# Mutating a nanobody against a bacterial HPt domain-containing protein

The target, a bacterial HPt domain-containing protein: MNLPDPNAFSLDINDPADAELIEYFLAELPDRIDSIEAAFSNDDYDALSRVAHQLKGAAPGFGFPTIGTEAGKLEQHIRSISDPAEGIDGLRSQVESLISLCSSYIKPV

The starting nanobody: QLQLVESGGGLVQAGGSMRLSCAASRNVAGGLMGWHRQAPGKQRELVAKIYRDTPSYADSVKGRFTISRDNTKNTVYLQMNSLKVEDTAVYYCAALDLKDLEHYWGQGTQVTVSS

Predicted structure:
């Protein structure tokens, strides 16, 4: 299959069993933020694109469509880097925006 | 990466029972696995899912189908009882690994319920 995999598991926050899954997703966000930061710092655009693709595909199903949208914009921008007409302006700001958005869901307590 | 292998499909008479198995090639991080089906001319639909040991079912199969897992074998099962002709479909095992956030699908196994 050459198409992107559909979200196999649509979750409902109002279902207590699904709420536990959503909490697991949130608990993993700090590691994903670290991966984004490391990939960007090392100019590892393959790794950065991979994490962005994963978040784009999964985050909406966990109830975080805005993370999915921001990750999708980042993935699309990275794919356009080989086109000099589009340049790389704004990549840093998109990375920072995605990190800020993900961080907003991480509880300090 | 992660491979899912279904087995157990085939032909069964209406009112009968059948058990599907799905073996994962490694542990699925977070333990989210399930079964979808696609009947001829219809969209693929989620039939059952299990998160760790907590199952969930589509309304059309509640009380007839049971999903379970054997953690020692990385395997999930779908026990299908009181089968109906409308249960005829290709059944696909699915997993979502919560570490890599990738969706994984098996090749599918045909279940045919004859009247």
């Amino acid at each position: 299959m050459n198409l992107p995999d559909p979200n196999a598991f649509s979750l409902d926050i109002n279902d207590p069993a699904d709420a536990e899954l959503i909490e697991y997703f949130l608990a993993e966000l700090p590691d994903r933020i670290d991966s984004i930061e490391a990939a960007f710092s090392n100019d590892d655009y393959d790794a950065l694109s991979r994490v962005a693709h994963q978040l784009k595909g999964a985050a909406p199903g966990f109830g975080f469509p805005t993370i999915g949208t921001e990750a999708g914009k980042l993935e699309q921008h990275i794919r356009s880097i080989s086109d000099p007409a589009e340049g790389i302006d704004g990549l840093r700001s998109q990375v920072e925006s995605l990190i800020s958005l993900c961080s907003s869901y991480i509880k300090p307590v | 990466q992660l491979q899912l292998v279904e087995s157990g499909g085939g032909l069964v008479q209406a009112g009968g029972s059948m058990r599907l198995s799905c073996a994962a090639s490694r542990n699925v991080a977070g333990g989210l696995m399930g079964w979808h089906r696609q009947a001829p001319g219809k969209q693929r639909e989620l039939v059952a899912k299990i998160y760790r040991d907590t199952p969930s079912y589509a309304d059309s199969v509640k009380g007839r189908f049971t999903i379970s897992r054997d953690n020692t074998k990385n395997t999930v099962y779908l026990q299908m009882n009181s089968l109906k002709v409308e249960d005829t479909a290709v059944y696909y095992c699915a997993a979502l690994d919560l570490k890599d956030l990738e969706h994984y699908w098996g090749q599918g196994t045909q279940v045919t319920v004859s009247s």

The site combines a target loop carrying Ala8 and Phe9 with neighboring helices. These helices present hydrophobic residues, including Leu21, Tyr24, Phe25 and Phe62, alongside the acidic Asp18 and Glu20. The nanobody's CDR2 faces those acids, its CDR3 reaches from the loop across to target Arg32 and Gln54, and CDR1 and framework residues help surround Phe9.

Structures and changes in binding are computational predictions, with no measurement to confirm them. Each candidate mutates the nanobody and is compared with the working design, the best so far. Numbering is sequential along each chain.

## Tyr51 to Asn

The calculation is indifferent to Tyr51 to Asn. In CDR2, the tyrosine lies against target Glu20 and Leu21. Asparagine keeps Leu21 and trades Glu20 for contact with target Ala17, including a hydrogen bond to its backbone, which may offset the lost ring. Tyrosine stays.

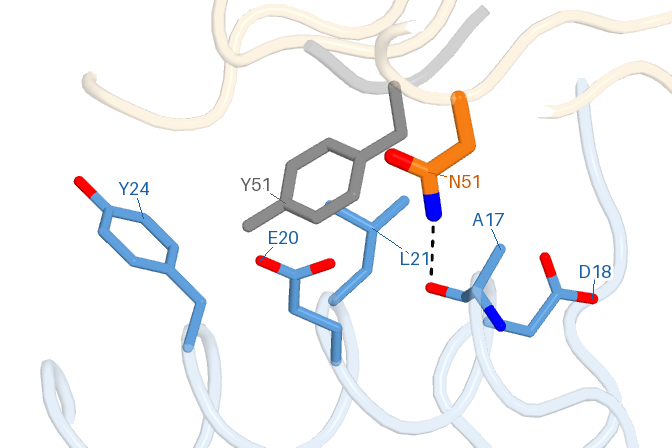
Tyr51 to Asn, with the old side chain gray, the new one orange, and target Ala17, Glu20 and Leu21 among the blue residues. Only one of the repeated predictions is pictured each time, with dashes for its possible hydrogen bonds; the text follows the consensus of the predictions, so the two can differ.

## Leu96 to Met

Leu96 to Met is neither favored nor disfavored. Both CDR3 side chains touch target Phe9 and Phe62, and methionine also reaches Ala58. Binder Lys49 gains a hydrogen bond to the Phe9 backbone, while binder His103 stops packing against target Ala8. The exchange seems even, and leucine remains.

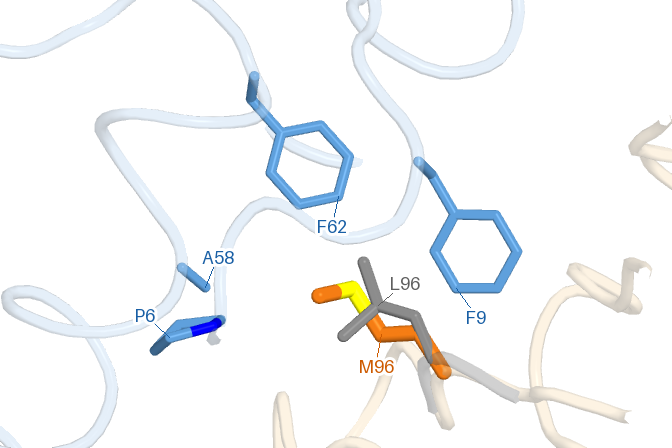
Leu96 to Met beside target Phe9, Ala58 and Phe62.

## Lys49 to Trp

Lys49 to Trp is disfavored by the calculation and dropped. This CDR2 lysine rests on target Phe9 and forms a salt bridge with Asp18. The candidate cannot be placed reliably on the target, so lost charge pairing and excess bulk are only plausible explanations.

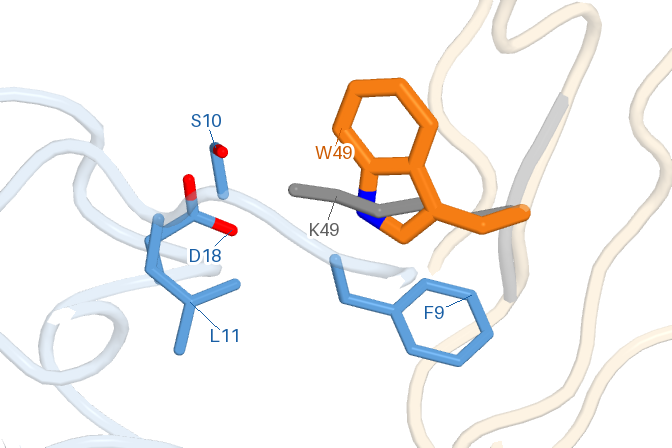
Lys49 to Trp, laid onto the earlier design's pose, with target Phe9 and Asp18.

## Gly34 to Asn

The calculation disfavors Gly34 to Asn. The CDR1 glycine only grazes target Phe9, and the candidate has no dependable binding geometry. There may be too little room here for a side chain, and glycine is retained.

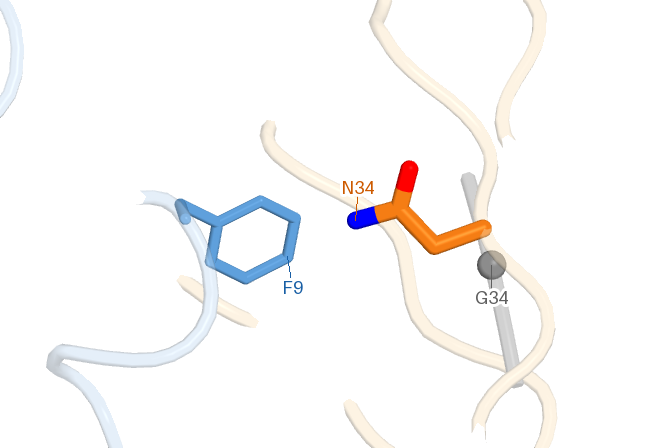
Gly34 to Asn near target Phe9.

## Gly31 to Asp

Gly31 to Asp is favored and enters the working design. Neither residue makes a lasting target contact from this CDR1 position. Elsewhere, binder His103 shifts its packing from target Ala8 to Phe9, and binder Leu101 loses target Phe25. These contacts do not clearly explain the gain.

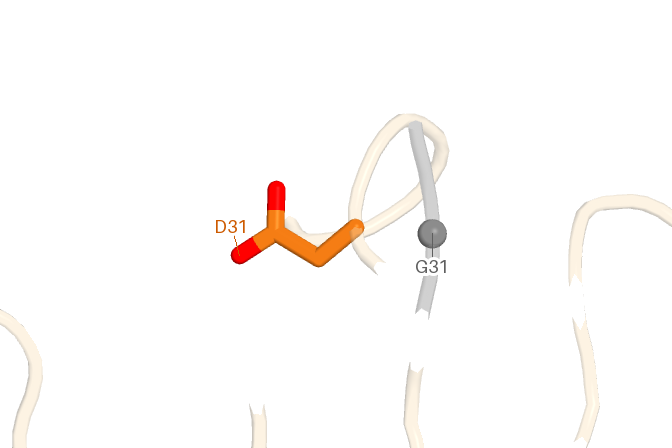
Gly31 to Asp, with no target residue close enough to draw.

## Thr54 to Asn, Pro55 to Tyr and Asp100 to Thr

Together, Thr54 to Asn, Pro55 to Tyr and Asp100 to Thr leave the prediction about level and are not kept. In CDR2, position 54 still touches target Ala17 and hydrogen bonds to Glu20, while position 55 stays peripheral. In CDR3, position 100 bonds to target Gln54 through its backbone, which may explain its tolerance. Among other shifts, binder Glu102 gains a hydrogen bond to Gln54 and binder Ser56 loses one to target Asp15.

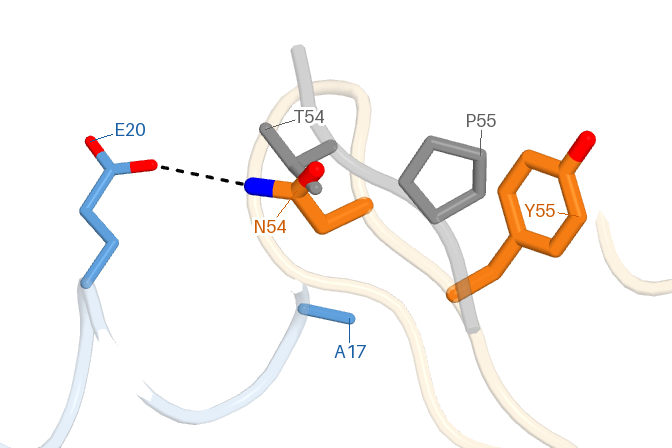
Thr54 to Asn and Pro55 to Tyr with target Ala17 and Glu20.

## Leu96 to His

Leu96 to His draws no clear preference from the calculation. The imidazole meets target Phe9 and Phe62, as leucine does. Binder Lys49 adds a hydrogen bond to the backbone of target Ser10, and binder His103 loses target Pro6. The working design keeps leucine.

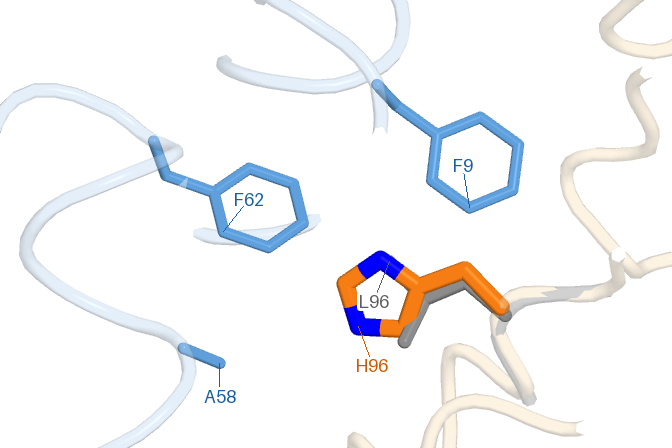
Leu96 to His among target Phe9, Ala58 and Phe62.

## Tyr51 to Asp, Pro55 to Met and Ala94 to Leu

The combination of Tyr51 to Asp, Pro55 to Met and Ala94 to Leu is neither favored nor disfavored, and is set aside. Asp51 keeps target Leu21 but loses Glu20 and Tyr24, and Met55 finds no stable partner. In CDR3, Leu94 adds target Ala8 to alanine's contact with Phe9. Gains and losses may cancel.

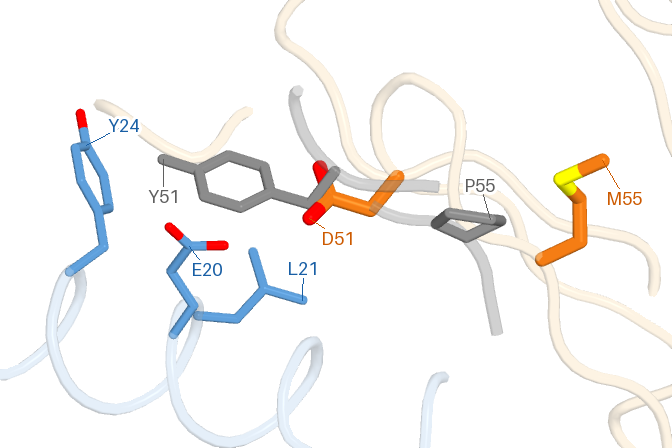
Tyr51 to Asp and Pro55 to Met with target Glu20, Leu21 and Tyr24.

## Ala95 to Gln

Ala95 to Gln is disfavored, so alanine stays. Either CDR3 residue only brushes target Phe9, and binder His103 loses target Pro6. The contacts explain little, though the longer side chain might disturb the base of CDR3.

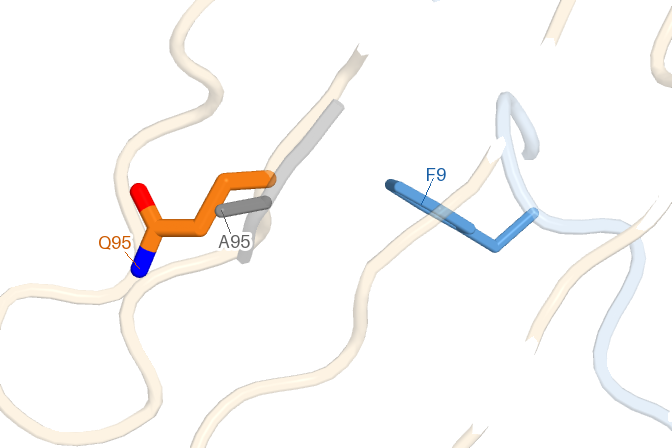
Ala95 to Gln near target Phe9.

## Ala94 to Trp

The calculation favors Ala94 to Trp, which is carried forward. Alanine reaches only target Phe9, whereas the broad indole covers both Ala8 and Phe9. Binder His103 gains a hydrogen bond to the backbone of target Gly57. These gains apparently outweigh binder Leu32 and Lys49 losing Phe9, and binder Ser56 losing its bond to target Asp15.

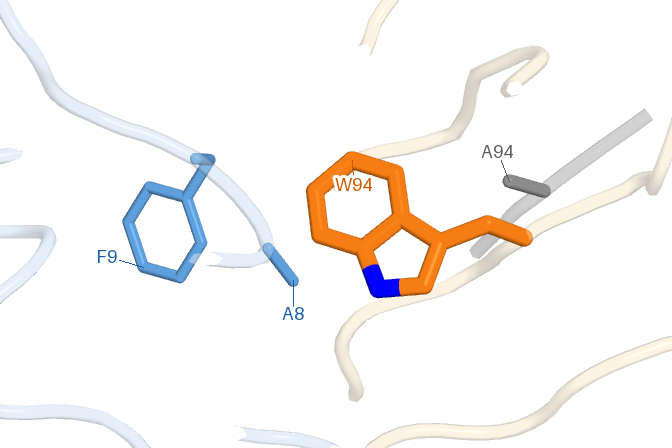
Ala94 to Trp with target Ala8 and Phe9.

## Tyr51 to Lys

Tyr51 to Lys is strongly disfavored and discarded. Lysine keeps target Leu21 but loses Glu20, forming no salt bridge despite their opposite charges. Asparagine and aspartate also lose that contact in earlier, neutral candidates, so lost packing seems an incomplete explanation. Another positive charge near binder Lys49 and Arg52 may be costly.

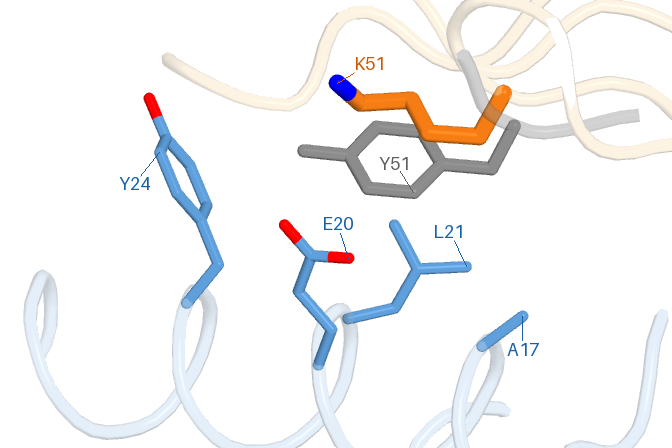
Tyr51 to Lys beside target Glu20, Leu21 and Tyr24.

## Leu96 to His, Asp100 to Asn and His103 to Asp

As a set, Leu96 to His, Asp100 to Asn and His103 to Asp are favored, and all join the working design. His96 retains target Phe9 and Phe62, and Asn100 retains the backbone bond to target Gln54. Asp103 gives up target Phe9 and Gly57 and merely skims Ala8, while binder Leu101 gains target Leu55. CDR3 may settle better, but this candidate alone cannot assign credit.

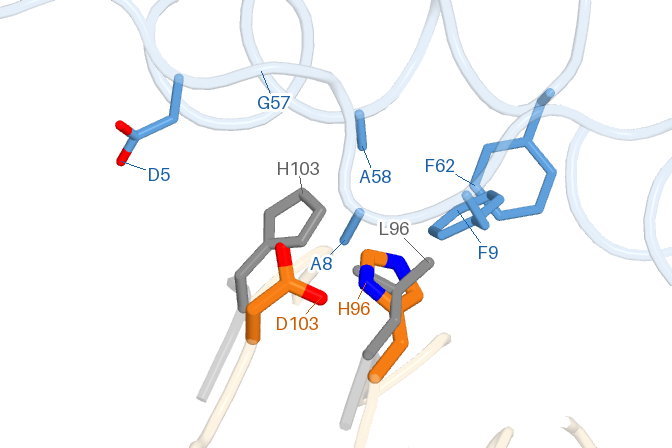
Leu96 to His and His103 to Asp with target Ala8, Phe9, Gly57 and Phe62.

## Thr54 to Ser

Thr54 to Ser makes little difference to the calculation. Both residues touch target Ala17, suggesting that threonine's extra methyl group contributes little. The working design is unchanged.

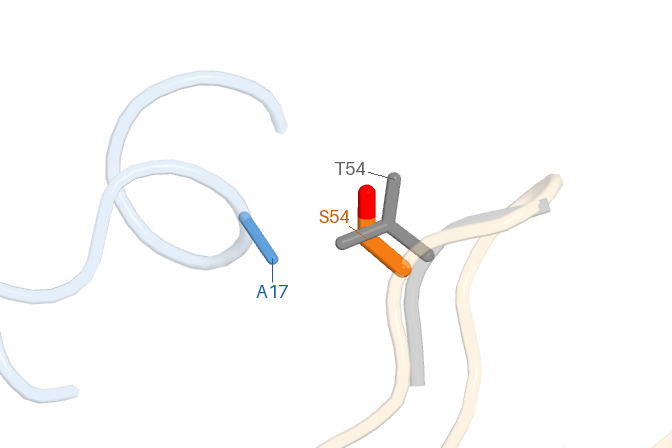
Thr54 to Ser beside target Ala17.

## His96 to Leu

The reversal His96 to Leu is disfavored, so histidine stays. Leucine still meets target Phe9 and Phe62, but binder Leu101 loses target Leu55 while binder Asp103 picks up target Pro4. Histidine is thus preferred here despite being neutral earlier. Its value probably depends on the intervening changes at binder positions 94, 100 or 103.

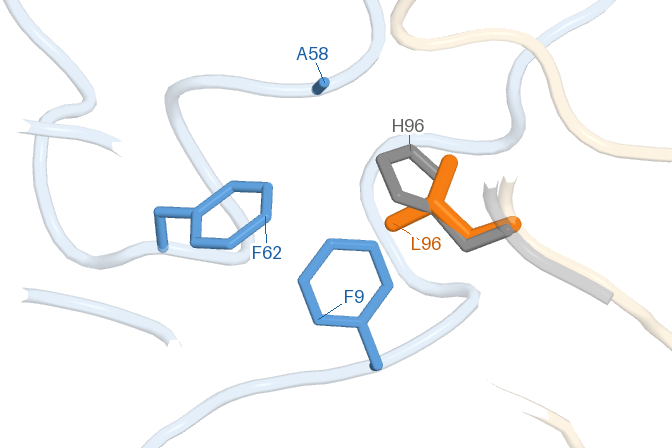
His96 to Leu among target Phe9, Ala58 and Phe62.

## Leu32 to Gly, Ser56 to Asp and Asp103 to Ser

The calculation strongly disfavors Leu32 to Gly, Ser56 to Asp and Asp103 to Ser together, and none is kept. In CDR1, Leu32 spans target Phe9 and Leu21, whereas Ser56 and Asp103 hardly reach target Asp15 and Ala8, respectively. No reliable complex emerges. Removing the leucine is a likely cause, though placing an acid near Asp15 could contribute.

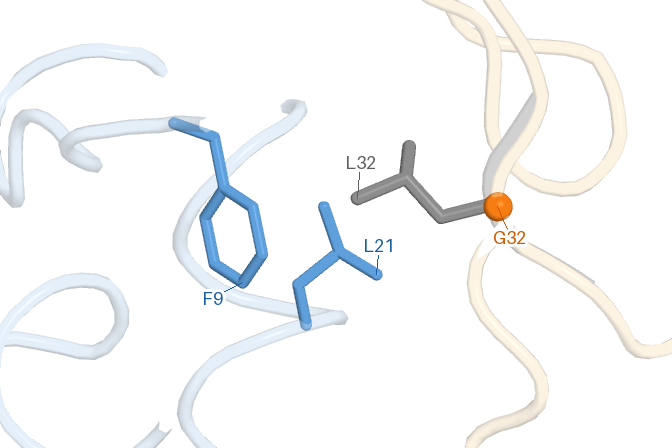
Leu32 to Gly, laid onto the earlier design's pose, with target Phe9 and Leu21.

## Gly30 to Asn

Gly30 to Asn is neutral in the calculation and is not adopted. Neither residue consistently touches the target, which fits a CDR1 position outside the interface.

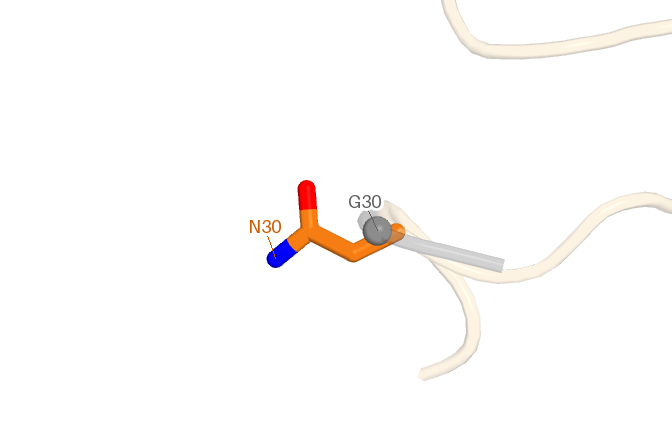
Gly30 to Asn, with no target residue near enough to show.

## Leu101 to Ile

Leu101 to Ile is heavily disfavored, and leucine remains. This CDR3 leucine nestles among target Phe25, Arg32, Gln54, Leu55 and Ala58, while the isoleucine candidate's placement is uncertain. Isoleucine is the same size but branches closer to the backbone, so the pocket may select for shape.

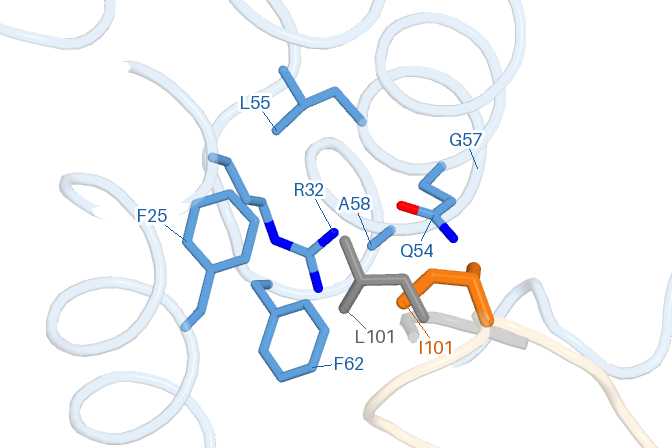
Leu101 to Ile with target Phe25, Arg32, Gln54, Leu55 and Ala58.

## Arg52 to His, Leu101 to Phe and Asp103 to Glu

Combining Arg52 to His, Leu101 to Phe and Asp103 to Glu is strongly disfavored, and the candidate is dropped. In CDR2, His52 loses arginine's salt bridge to target Glu20. Phe101 trades target Leu55 for Glu28, perhaps fitting the pocket less deeply, and Glu103 stays marginal. Binder His36 loses its hydrogen bond to target Ala8, and binder Trp94 and His96 lose their packing with Ala8 and Phe9, respectively. No single mutation can be blamed.

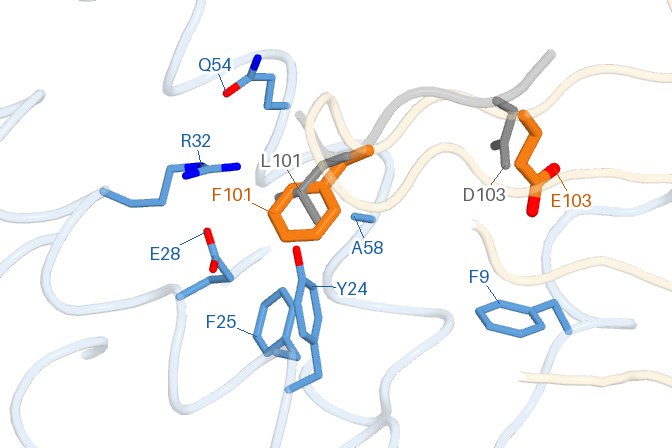
Leu101 to Phe and Asp103 to Glu with target Phe9, Phe25, Glu28 and Arg32.

## The final design

The best design overall is: QLQLVESGGGLVQAGGSMRLSCAASRNVAGDLMGWHRQAPGKQRELVAKIYRDTPSYADSVKGRFTISRDNTKNTVYLQMNSLKVEDTAVYYCWAHDLKNLEDYWGQGTQVTVSS

It carries Gly31 to Asp, Ala94 to Trp, Leu96 to His, Asp100 to Asn and His103 to Asp. The calculation strongly favors it over the start and predicts its interface with confidence.

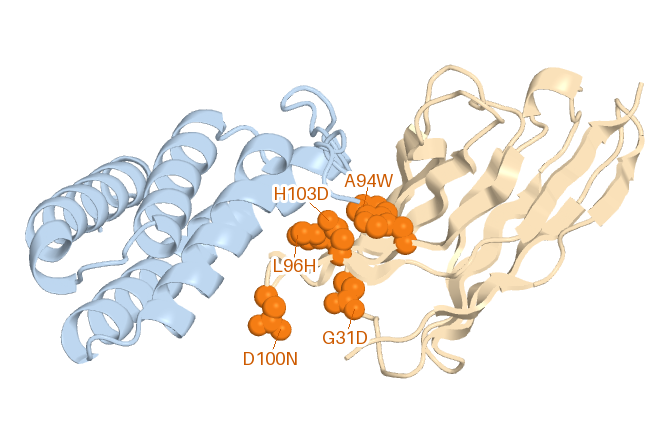
The final complex, with the target pale blue, the binder pale orange and side chains that differ from the start as orange spheres.

## What this target wants from a binder

The predictions favor enclosing target Phe9 with binder Leu32, Leu46, a large aromatic residue at 94 and, in the final CDR3 setting, histidine at 96. On the helices, they favor leucine at binder position 101, supported by hydrophobic Leu98 and by CDR3 backbone hydrogen bonds to target Arg32 and Gln54. Positive side chains at binder positions 49, 52 and 99 pair with target Asp18, Glu20 and Glu28, respectively. Binder Asp31 is also favored, without an evident contact to explain it.

Binder positions 30, 54 and 55 appear tolerant of the mutations tried. The predictions argue against tryptophan at 49, lysine at 51, and enlarging Gly34 to asparagine or Ala95 to glutamine. Replacing Leu32 or Arg52 looks risky, though both are tested only in combinations. At position 101, even a change as conservative as isoleucine carries a large predicted cost.